# Reviewing a minibinder interface on a bacterial polyketide cyclase family protein

The binder covers a helical stretch rich in phenylalanine and methionine, along with neighboring loops that carry tyrosine, threonine and lysine. This surface belongs to a bacterial protein of the polyketide cyclase / dehydrase and lipid transport family.

Target sequence: MSIQFEVERTAKVNQQDAYHALLDIDHAENWMQGLVKMQRLDEGPMKVGSEWHETRKMYGAKATEHFEVIQLDEPNKIVLRCDGTKGTTGKGEYIYTCIIAPGDDTTQTKISLHGEINKLTGFTKFFGKMMAGTFKKACAKDLDKLIDYLEK

Starting design, a helical minibinder of 94 residues: SEEEEDQEMADDFMREVDASSTPTLIRDIKAFARLIEEFAKLIEARERGETVKLEKDYGFIQPYNLKSLYRMKRFARIVLALLLERYRERKLRS

In silico complex, binder last:
Amino acid sequence: MSIQFEVERTAKVNQQDAYHALLDIDHAENWMQGLVKMQRLDEGPMKVGSEWHETRKMYGAKATEHFEVIQLDEPNKIVLRCDGTKGTTGKGEYIYTCIIAPGDDTTQTKISLHGEINKLTGFTKFFGKMMAGTFKKACAKDLDKLIDYLEK
Amino acid sequence: SEEEEDQEMADDFMREVDASSTPTLIRDIKAFARLIEEFAKLIEARERGETVKLEKDYGFIQPYNLKSLYRMKRFARIVLALLLERYRERKLRS
């Protein structure tokens, strides 16, 4: 059983700008809630296999998670994998799929973020399910801030 | 409601437990007892505005607010009570 959630927003920006901003982790402090540090683990242009450590402060505590790019389809799609065993979470696999599509008119882009939580076992999967709304809200806040950043 | 959702989750989990072996049930009892301790440590620290280092595999509870932590701890205590009840029932039948 996997736990899933989805958030969707429309922004007054073109697809390419949205796509590149999502991958521009050097400027993520402009939109990611509570971001303390981004540490790229590889070099060069962002590509499939690129990895970073992402540290956020929430409720007075720092948490560091490991992210990897597992799919890029510029400018339409970005897929990221967070391996919970490599971070503060300690468990689970978090797959974030971002779909970037033309909006209802030519001036808009629709940004859909789908989250999937896998590899939770026993009791931990029930707590993940119980708290899926919390993850959705956190993602929605980041996406709203990204749109504010982009529309400036 | 949150209570109805939590009850459904508990019922779903206990159906899996009822199909599991007694060694698995014992492992679940120990796991829930430890989880309750980790929730207690985190809640206490956060109420004082402090941080705490949790046992390695329990970091997944870190990103939740106090309201959610209390709800999850309450759920864990309910499940632990049900697990202990099942253990006593299995011992009586054996």

Every structure and binding outcome here comes from computation, not measurement. Each mutant is made from the best design so far and compared with it, and all substitutions are in the binder.

## The first helix and the edges of the site

The first mutant changes glutamate 16 to tyrosine in the first helix, where the glutamate forms a salt bridge with target Lys125. Predicted affinity is about the same, and the starting design stays. Tyr16 rests against target Phe126 instead, so an aromatic contact may make up for the lost charge pair.

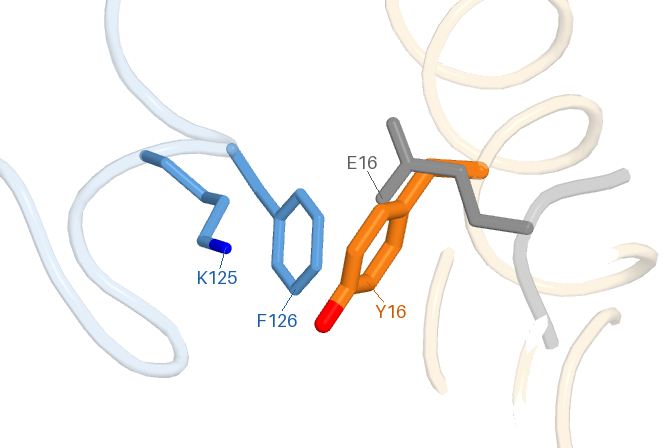
Glutamate 16 to tyrosine, with the old side chain in gray, the new one in orange, and target Lys125 and Phe126 in blue. Throughout, dashed lines are the polar contacts of just the one model drawn; the discussion ignores those that don't recur across predictions.

Next, phenylalanine 13 to valine is paired with phenylalanine 60 to arginine. Phe13, in the first helix, touches target Phe123 and Phe126. Phe60, in the third, lies against target Thr124 and shares a backbone hydrogen bond with target Thr89. The mutant ranks level with the start and is set aside. Val13 keeps only target Phe126, while Arg60 meets target Phe123, Thr124 and the like-charged Lys91. The binder's Glu16 salt bridge is among the contacts lost elsewhere. The long arginine side chain may supply enough packing to offset these costs.

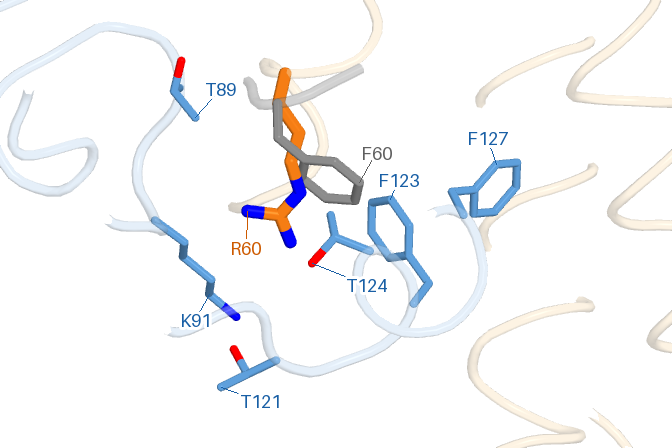
Phenylalanine 60 to arginine, among target Thr89, Lys91, Phe123, Thr124 and Phe127.

Aspartate 6 to methionine and aspartate 12 to leucine replace first-helix acids that only graze target Met130 and Phe126, respectively. The calculation shows no real preference, and neither is kept. Met6 finds no stable partner, and Leu12 just brushes target Phe126 and Lys129. Added hydrophobicity probably offers little where it cannot be buried.

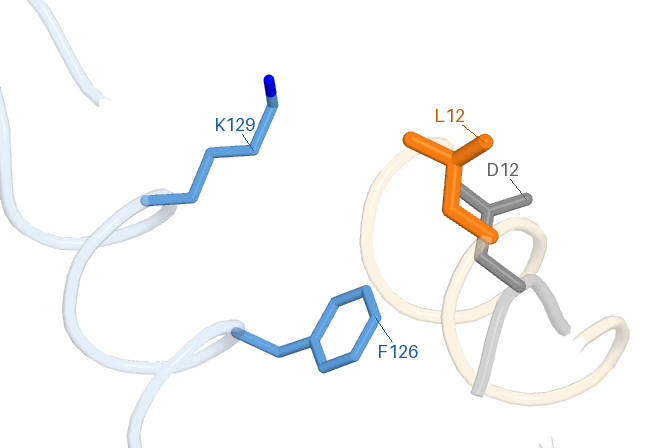
Aspartate 12 to leucine, near target Phe126 and Lys129.

Asparagine 65 to aspartate alters a loop residue lying against target Tyr59, while lysine 67 to glutamate reverses a fourth-helix charge with no lasting target contact. The ranking is essentially unchanged, so the start remains the best design so far. Asp65 stays on target Tyr59, whose backbone gains a hydrogen bond from binder Arg46, and Glu67 remains out of contact. This edge appears to tolerate extra negative charge.

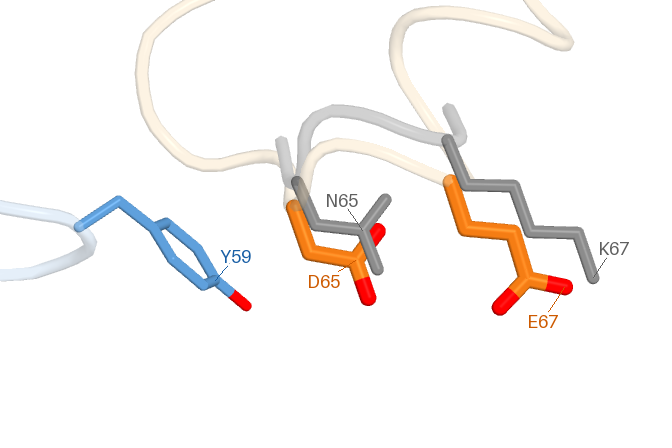
Asparagine 65 to aspartate and lysine 67 to glutamate, with target Tyr59.

Lysine 30 to glutamate comes with threonine 51 to serine. Lys30, in the second helix, has no regular target partner, and the loop residue Thr51 touches target Ala61. Predicted affinity holds steady, and the pair is not retained. Glu30 is also unengaged, and Ser51 only skims target Gly60, suggesting that the threonine's packing contributes little.

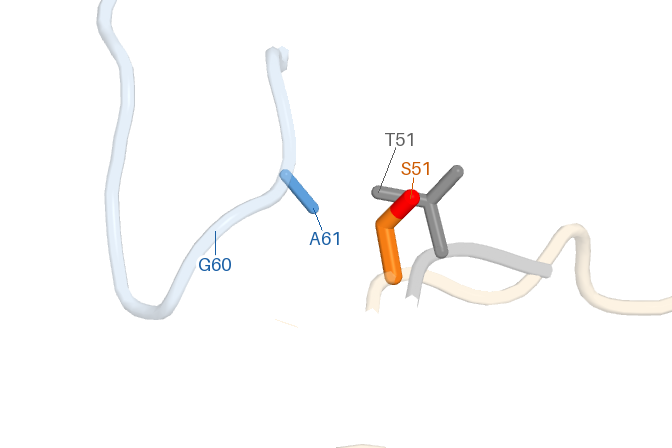
Threonine 51 to serine, beside target Gly60 and Ala61.

## The central helices and the loop beside target Tyr59

Phenylalanine 60 to leucine and asparagine 65 to leucine affect the binder's contacts with target Thr89 and Thr124 at one site and target Tyr59 at the other. This mutant ranks worse and is dropped. It cannot be placed reliably on the target, so its contacts offer no explanation and neither substitution can be singled out.

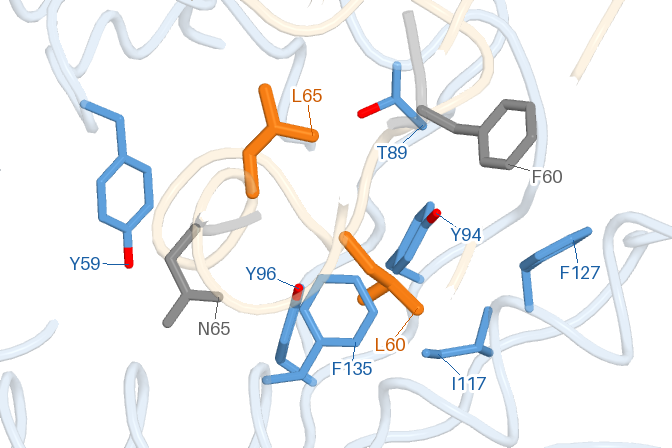
Phenylalanine 60 to leucine and asparagine 65 to leucine, drawn on the starting design's pose with target residues including Tyr59, Thr89 and Phe127.

Leucine 35 to glycine removes a second-helix side chain that touches target Phe123 and Phe127. With it, arginine 71 to tyrosine changes a fourth-helix residue lying on target Met130. The calculation strongly favors this mutant, which becomes the best design so far. Gly35 hardly reaches target Phe123, and Tyr71 stays on target Met130. In the first helix, binder Met9, Ala10 and Phe13 gain contacts with target Lys129, Phe126 and Gly122, respectively. Glycine usually costs helix stability, but here the space it leaves may let the binder settle differently around the target's rings. The tyrosine could also contribute.

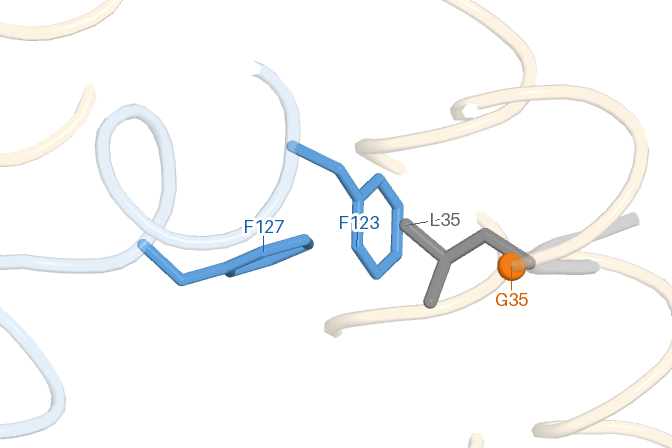
Leucine 35 to glycine, opposite target Phe123 and Phe127.

The following mutant combines proline 63 to methionine, tyrosine 64 to phenylalanine and tyrosine 71 back to arginine. Pro63, in the third helix, touches target Met58. Both tyrosines contact target Met130, and Tyr64, in the loop, also packs and hydrogen bonds with target Thr134. Predicted affinity is higher, and all three substitutions carry forward. Met63 reaches target Phe135 as well as Met58, Phe64 gives up the hydrogen bond but adds target Met131, and Arg71 only grazes target Met130. Broader nonpolar packing at positions 63 and 64 is a plausible cause. Tyr71 appears dispensable in this setting, which hints that Gly35 matters more in the preceding gain.

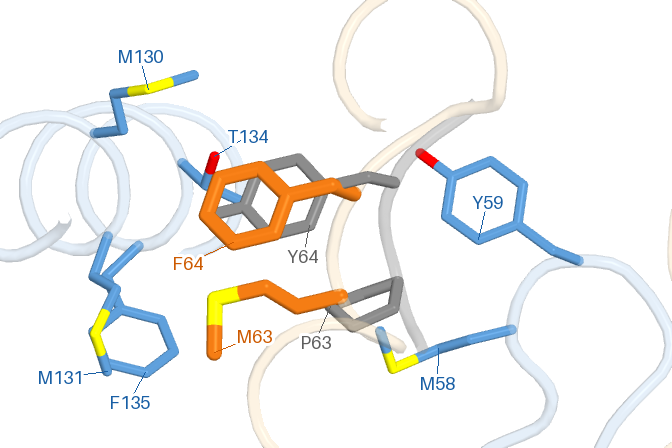
Proline 63 to methionine and tyrosine 64 to phenylalanine, with target Met58, Met130, Met131, Thr134 and Phe135.

## The target's phenylalanine cluster and adjoining loops

Phenylalanine 32 to valine shrinks a second-helix residue touching target Phe123 and Phe126, and threonine 51 to methionine lengthens the one on target Ala61. The mutant ranks about the same and is not adopted. Both new residues keep those partners, while the salt bridge to target Lys125 passes from binder Glu16 to Asp28. A smaller hydrophobic group seems adequate at position 32.

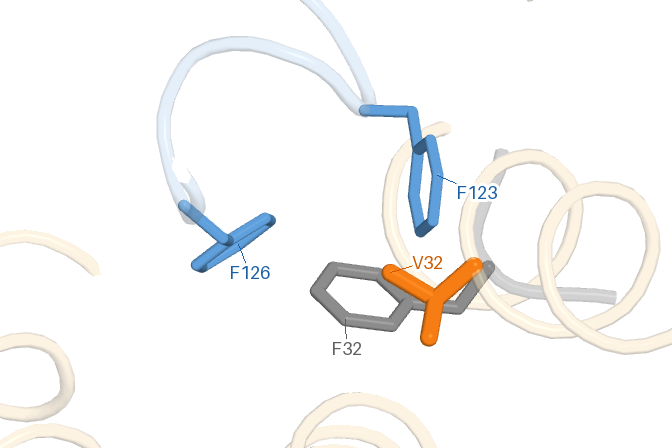
Phenylalanine 32 to valine, next to target Phe123 and Phe126.

Threonine 51 to isoleucine and lysine 56 to methionine fall in the same binder loop. Thr51 contacts target Ala61, and Lys56 donates a hydrogen bond to the backbone of target Thr85. Predicted affinity is lower, so both original residues stay. Ile51 still touches target Ala61, but Met56 has no persistent contact. Methionine cannot replace lysine as a donor, and position 51 accepts other side chains in earlier mutants, so the lost hydrogen bond is the likelier cause.

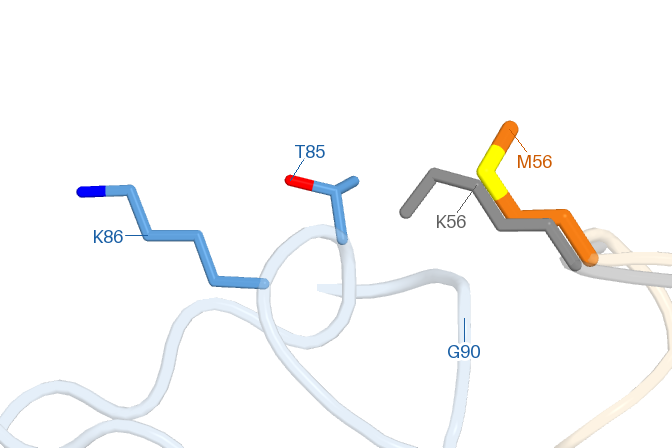
Lysine 56 to methionine, near target Thr85, Lys86 and Gly90.

Alanine 10 to isoleucine enlarges a first-helix residue that has no consistent target contact in the best design so far. The mutant ranks better, and Ile10 is kept. It reaches target Phe126, and binder Phe13 regains target Gly122. The gain belongs to this substitution alone, probably because the larger nonpolar side chain covers a part of the ring that alanine cannot reliably reach.

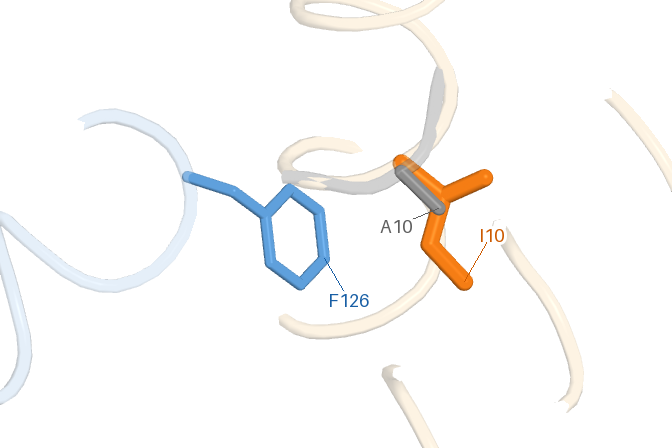
Alanine 10 to isoleucine, with target Phe126.

Phenylalanine 39 to alanine trims a second-helix residue that lies against target Phe123 and Phe127. It is strongly disfavored by the calculation, and Phe39 stays. Ala39 loses touch with the target, while binder Met72 shifts from target Met130 to Phe123 and binder Ala76 meets target Phe127. Removing the ring likely leaves a hydrophobic gap that this repacking cannot fill.

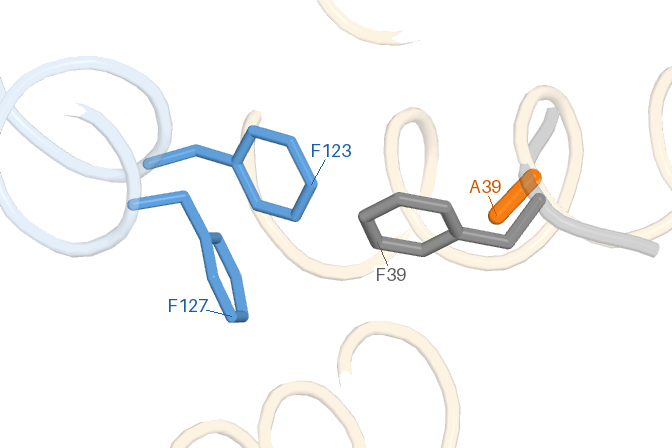
Phenylalanine 39 to alanine, facing target Phe123 and Phe127.

Aspartate 57 to serine and tyrosine 58 to glutamine change adjacent binder loop residues, which rest on target Lys91 and Phe123, respectively. The pair ranks worse and is discarded. Ser57 makes only glancing contact with target Lys91 and Thr124, and Gln58 still meets target Phe123. The cost could come from removing an acid beside a lysine, from putting a polar amide against a phenyl ring, or from both.

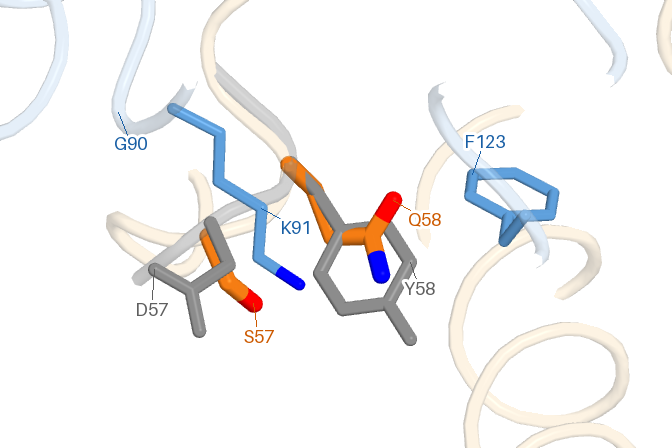
Aspartate 57 to serine and tyrosine 58 to glutamine, with target Gly90, Lys91 and Phe123.

Tyrosine 58 to phenylalanine is then combined with phenylalanine 75 to leucine. Binder Tyr58 touches target Phe123, and Phe75, in the fourth helix, now touches target Phe126. This mutant is favored by the calculation and becomes the best design so far. Phe58 keeps the same partner, Leu75 spans target Phe126 and Phe127, and binder Met9 and Arg71 close onto target Met130. Leucine may fit among the target's rings more easily than another rigid ring, although its effect is not separated from that of the lost hydroxyl.

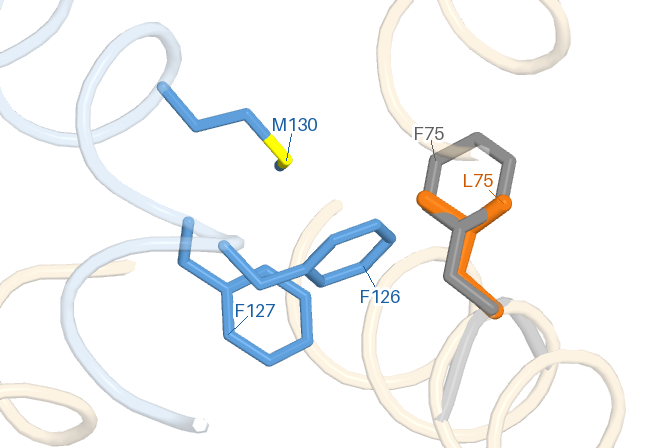
Phenylalanine 75 to leucine, among target Phe126, Phe127 and Met130.

## The third helix, its flanking loops and the second helix

Phenylalanine 58 to isoleucine and phenylalanine 64 to leucine replace the rings on either side of the third helix. The former contacts target Phe123, and the latter target Met130 and Met131. Predicted affinity is much lower, and both rings are retained. Ile58 still meets target Phe123, while Leu64 keeps target Met131 and exchanges Met130 for Thr134. These modest shifts do not fully explain so large a drop. One or both sites may need the broad, flat face of an aromatic ring.

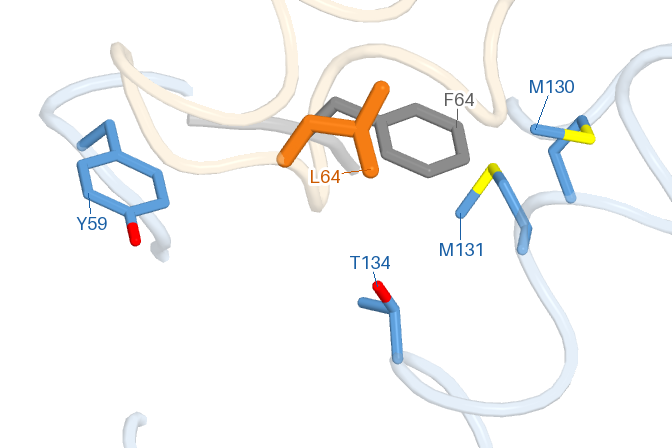
Phenylalanine 64 to leucine, near target Tyr59, Met130, Met131 and Thr134.

Another mutant joins glycine 59 to histidine, phenylalanine 60 to tyrosine and asparagine 65 to leucine. Binder Gly59 brushes target Thr88 and Thr89, and binder Asn65 sits against target Tyr59. Phe60 holds its backbone bond to target Thr89 and by now nestles among target Phe123, Thr124, Phe127 and Met131. The combination ranks far worse and is left behind. No dependable bound arrangement emerges, so any explanation is tentative. Histidine may crowd the target loop, or the tyrosine hydroxyl may be buried without a partner. Leu65 is also suspect, since it appears in the earlier mutant that cannot be placed.

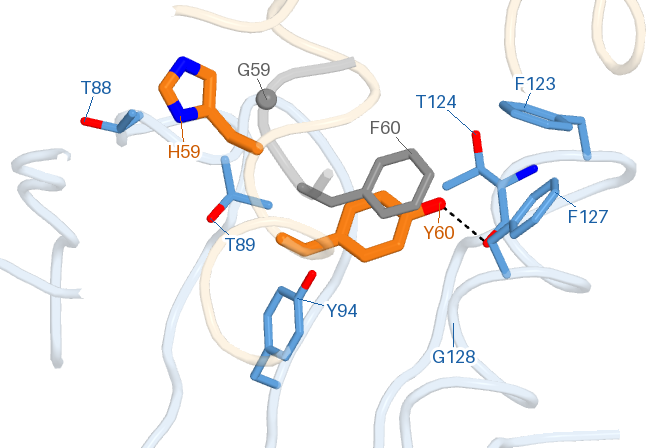
Glycine 59 to histidine and phenylalanine 60 to tyrosine, with target residues including Thr88, Thr89, Phe123 and Phe127.

Phenylalanine 39 to leucine, threonine 51 to serine and phenylalanine 58 back to tyrosine are made together. Both rings touch target Phe123, Phe39 also touches target Phe127, and Thr51 meets target Ala61. The ranking hardly moves, and the best design so far stands. Leu39 and Tyr58 contact target Phe123, Ser51 disengages, and binder Met9 picks up target Phe127. Leucine apparently provides bulk at position 39 that alanine lacks. The tolerance for Tyr58 also points to Leu75 as the source of the earlier gain, without proving it.

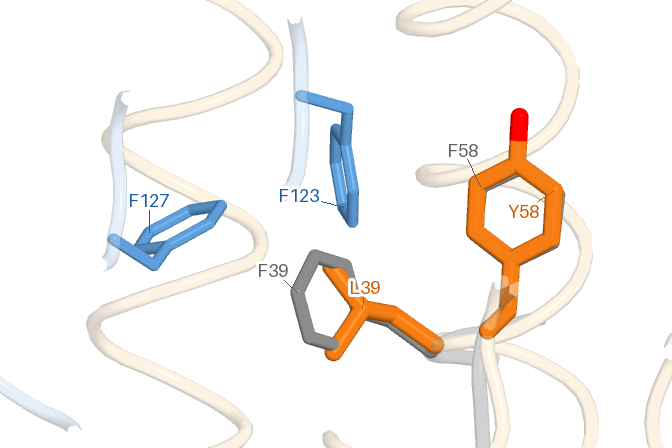
Phenylalanine 39 to leucine and phenylalanine 58 to tyrosine, beside target Phe123 and Phe127.

Aspartate 28 to methionine and lysine 30 to arginine, both in the second helix, accompany asparagine 65 to aspartate. Asp28 skims target Gly122 and Phe123, Lys30 has no stable partner, and Asn65 lies on target Tyr59. Predicted affinity is similar, and none is carried forward. Met28 and Arg30 stay clear of the target, while Asp65 keeps its packing and adds a backbone hydrogen bond to target Tyr59. Competition from water may limit the value of that bond.

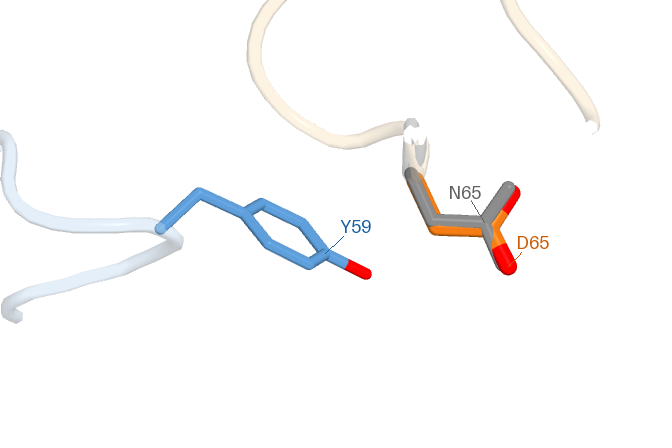
Asparagine 65 to aspartate, next to target Tyr59.

## The whole interface

The best design overall is the mutant that introduces Phe58 and Leu75. It also carries Ile10, Gly35, Met63 and Phe64, and its predicted affinity is far higher than that of the start.

Final sequence: SEEEEDQEMIDDFMREVDASSTPTLIRDIKAFARGIEEFAKLIEARERGETVKLEKDFGFIQMFNLKSLYRMKRLARIVLALLLERYRERKLRS

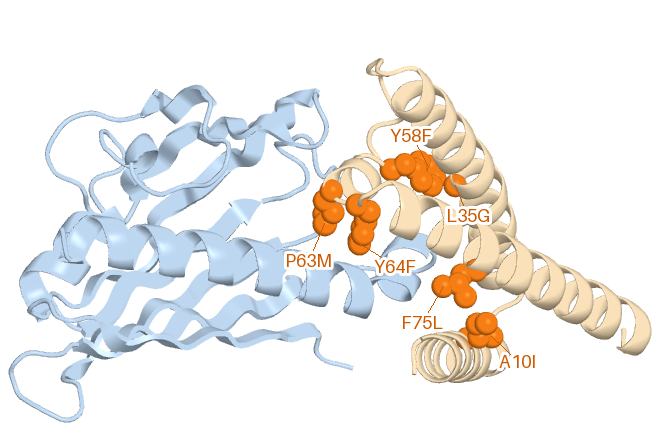
The whole final complex, with the target in pale blue, the binder in pale orange and side chains that differ from the start as orange spheres.

The predictions favor a fitted nonpolar surface around target Phe123, Phe126 and Phe127. The clearest evidence is for a bulky hydrophobic residue at binder position 39, either phenylalanine or leucine, and for isoleucine over alanine at position 10. Larger is not always better: Gly35 and Leu75 each arrive in a favored pair, and valine is tolerated at positions 13 and 32 in combined mutants. Across target Met130, Met131, Thr134 and Phe135, the favored design uses binder Met63 and Phe64.

Around the third helix, the calculation favors keeping aromatic rings at binder positions 58 and 64, together with Gly59 and Phe60, whose backbone pairs with target Thr89. Binder Lys56, a hydrogen bond donor to target Thr85, and Asp57, beside target Lys91, also look worth preserving, as does asparagine or aspartate at position 65. These preferences rest on grouped substitutions and are less certain individually.

The predictions argue against cutting binder position 39 down to alanine, making positions 58 and 64 both aliphatic, or changing Phe60 while placing leucine at 65. They show no benefit from the charge changes at positions 30 and 67, or from hydrophobic residues at 6, 12 and 28, where side chains scarcely reach the target.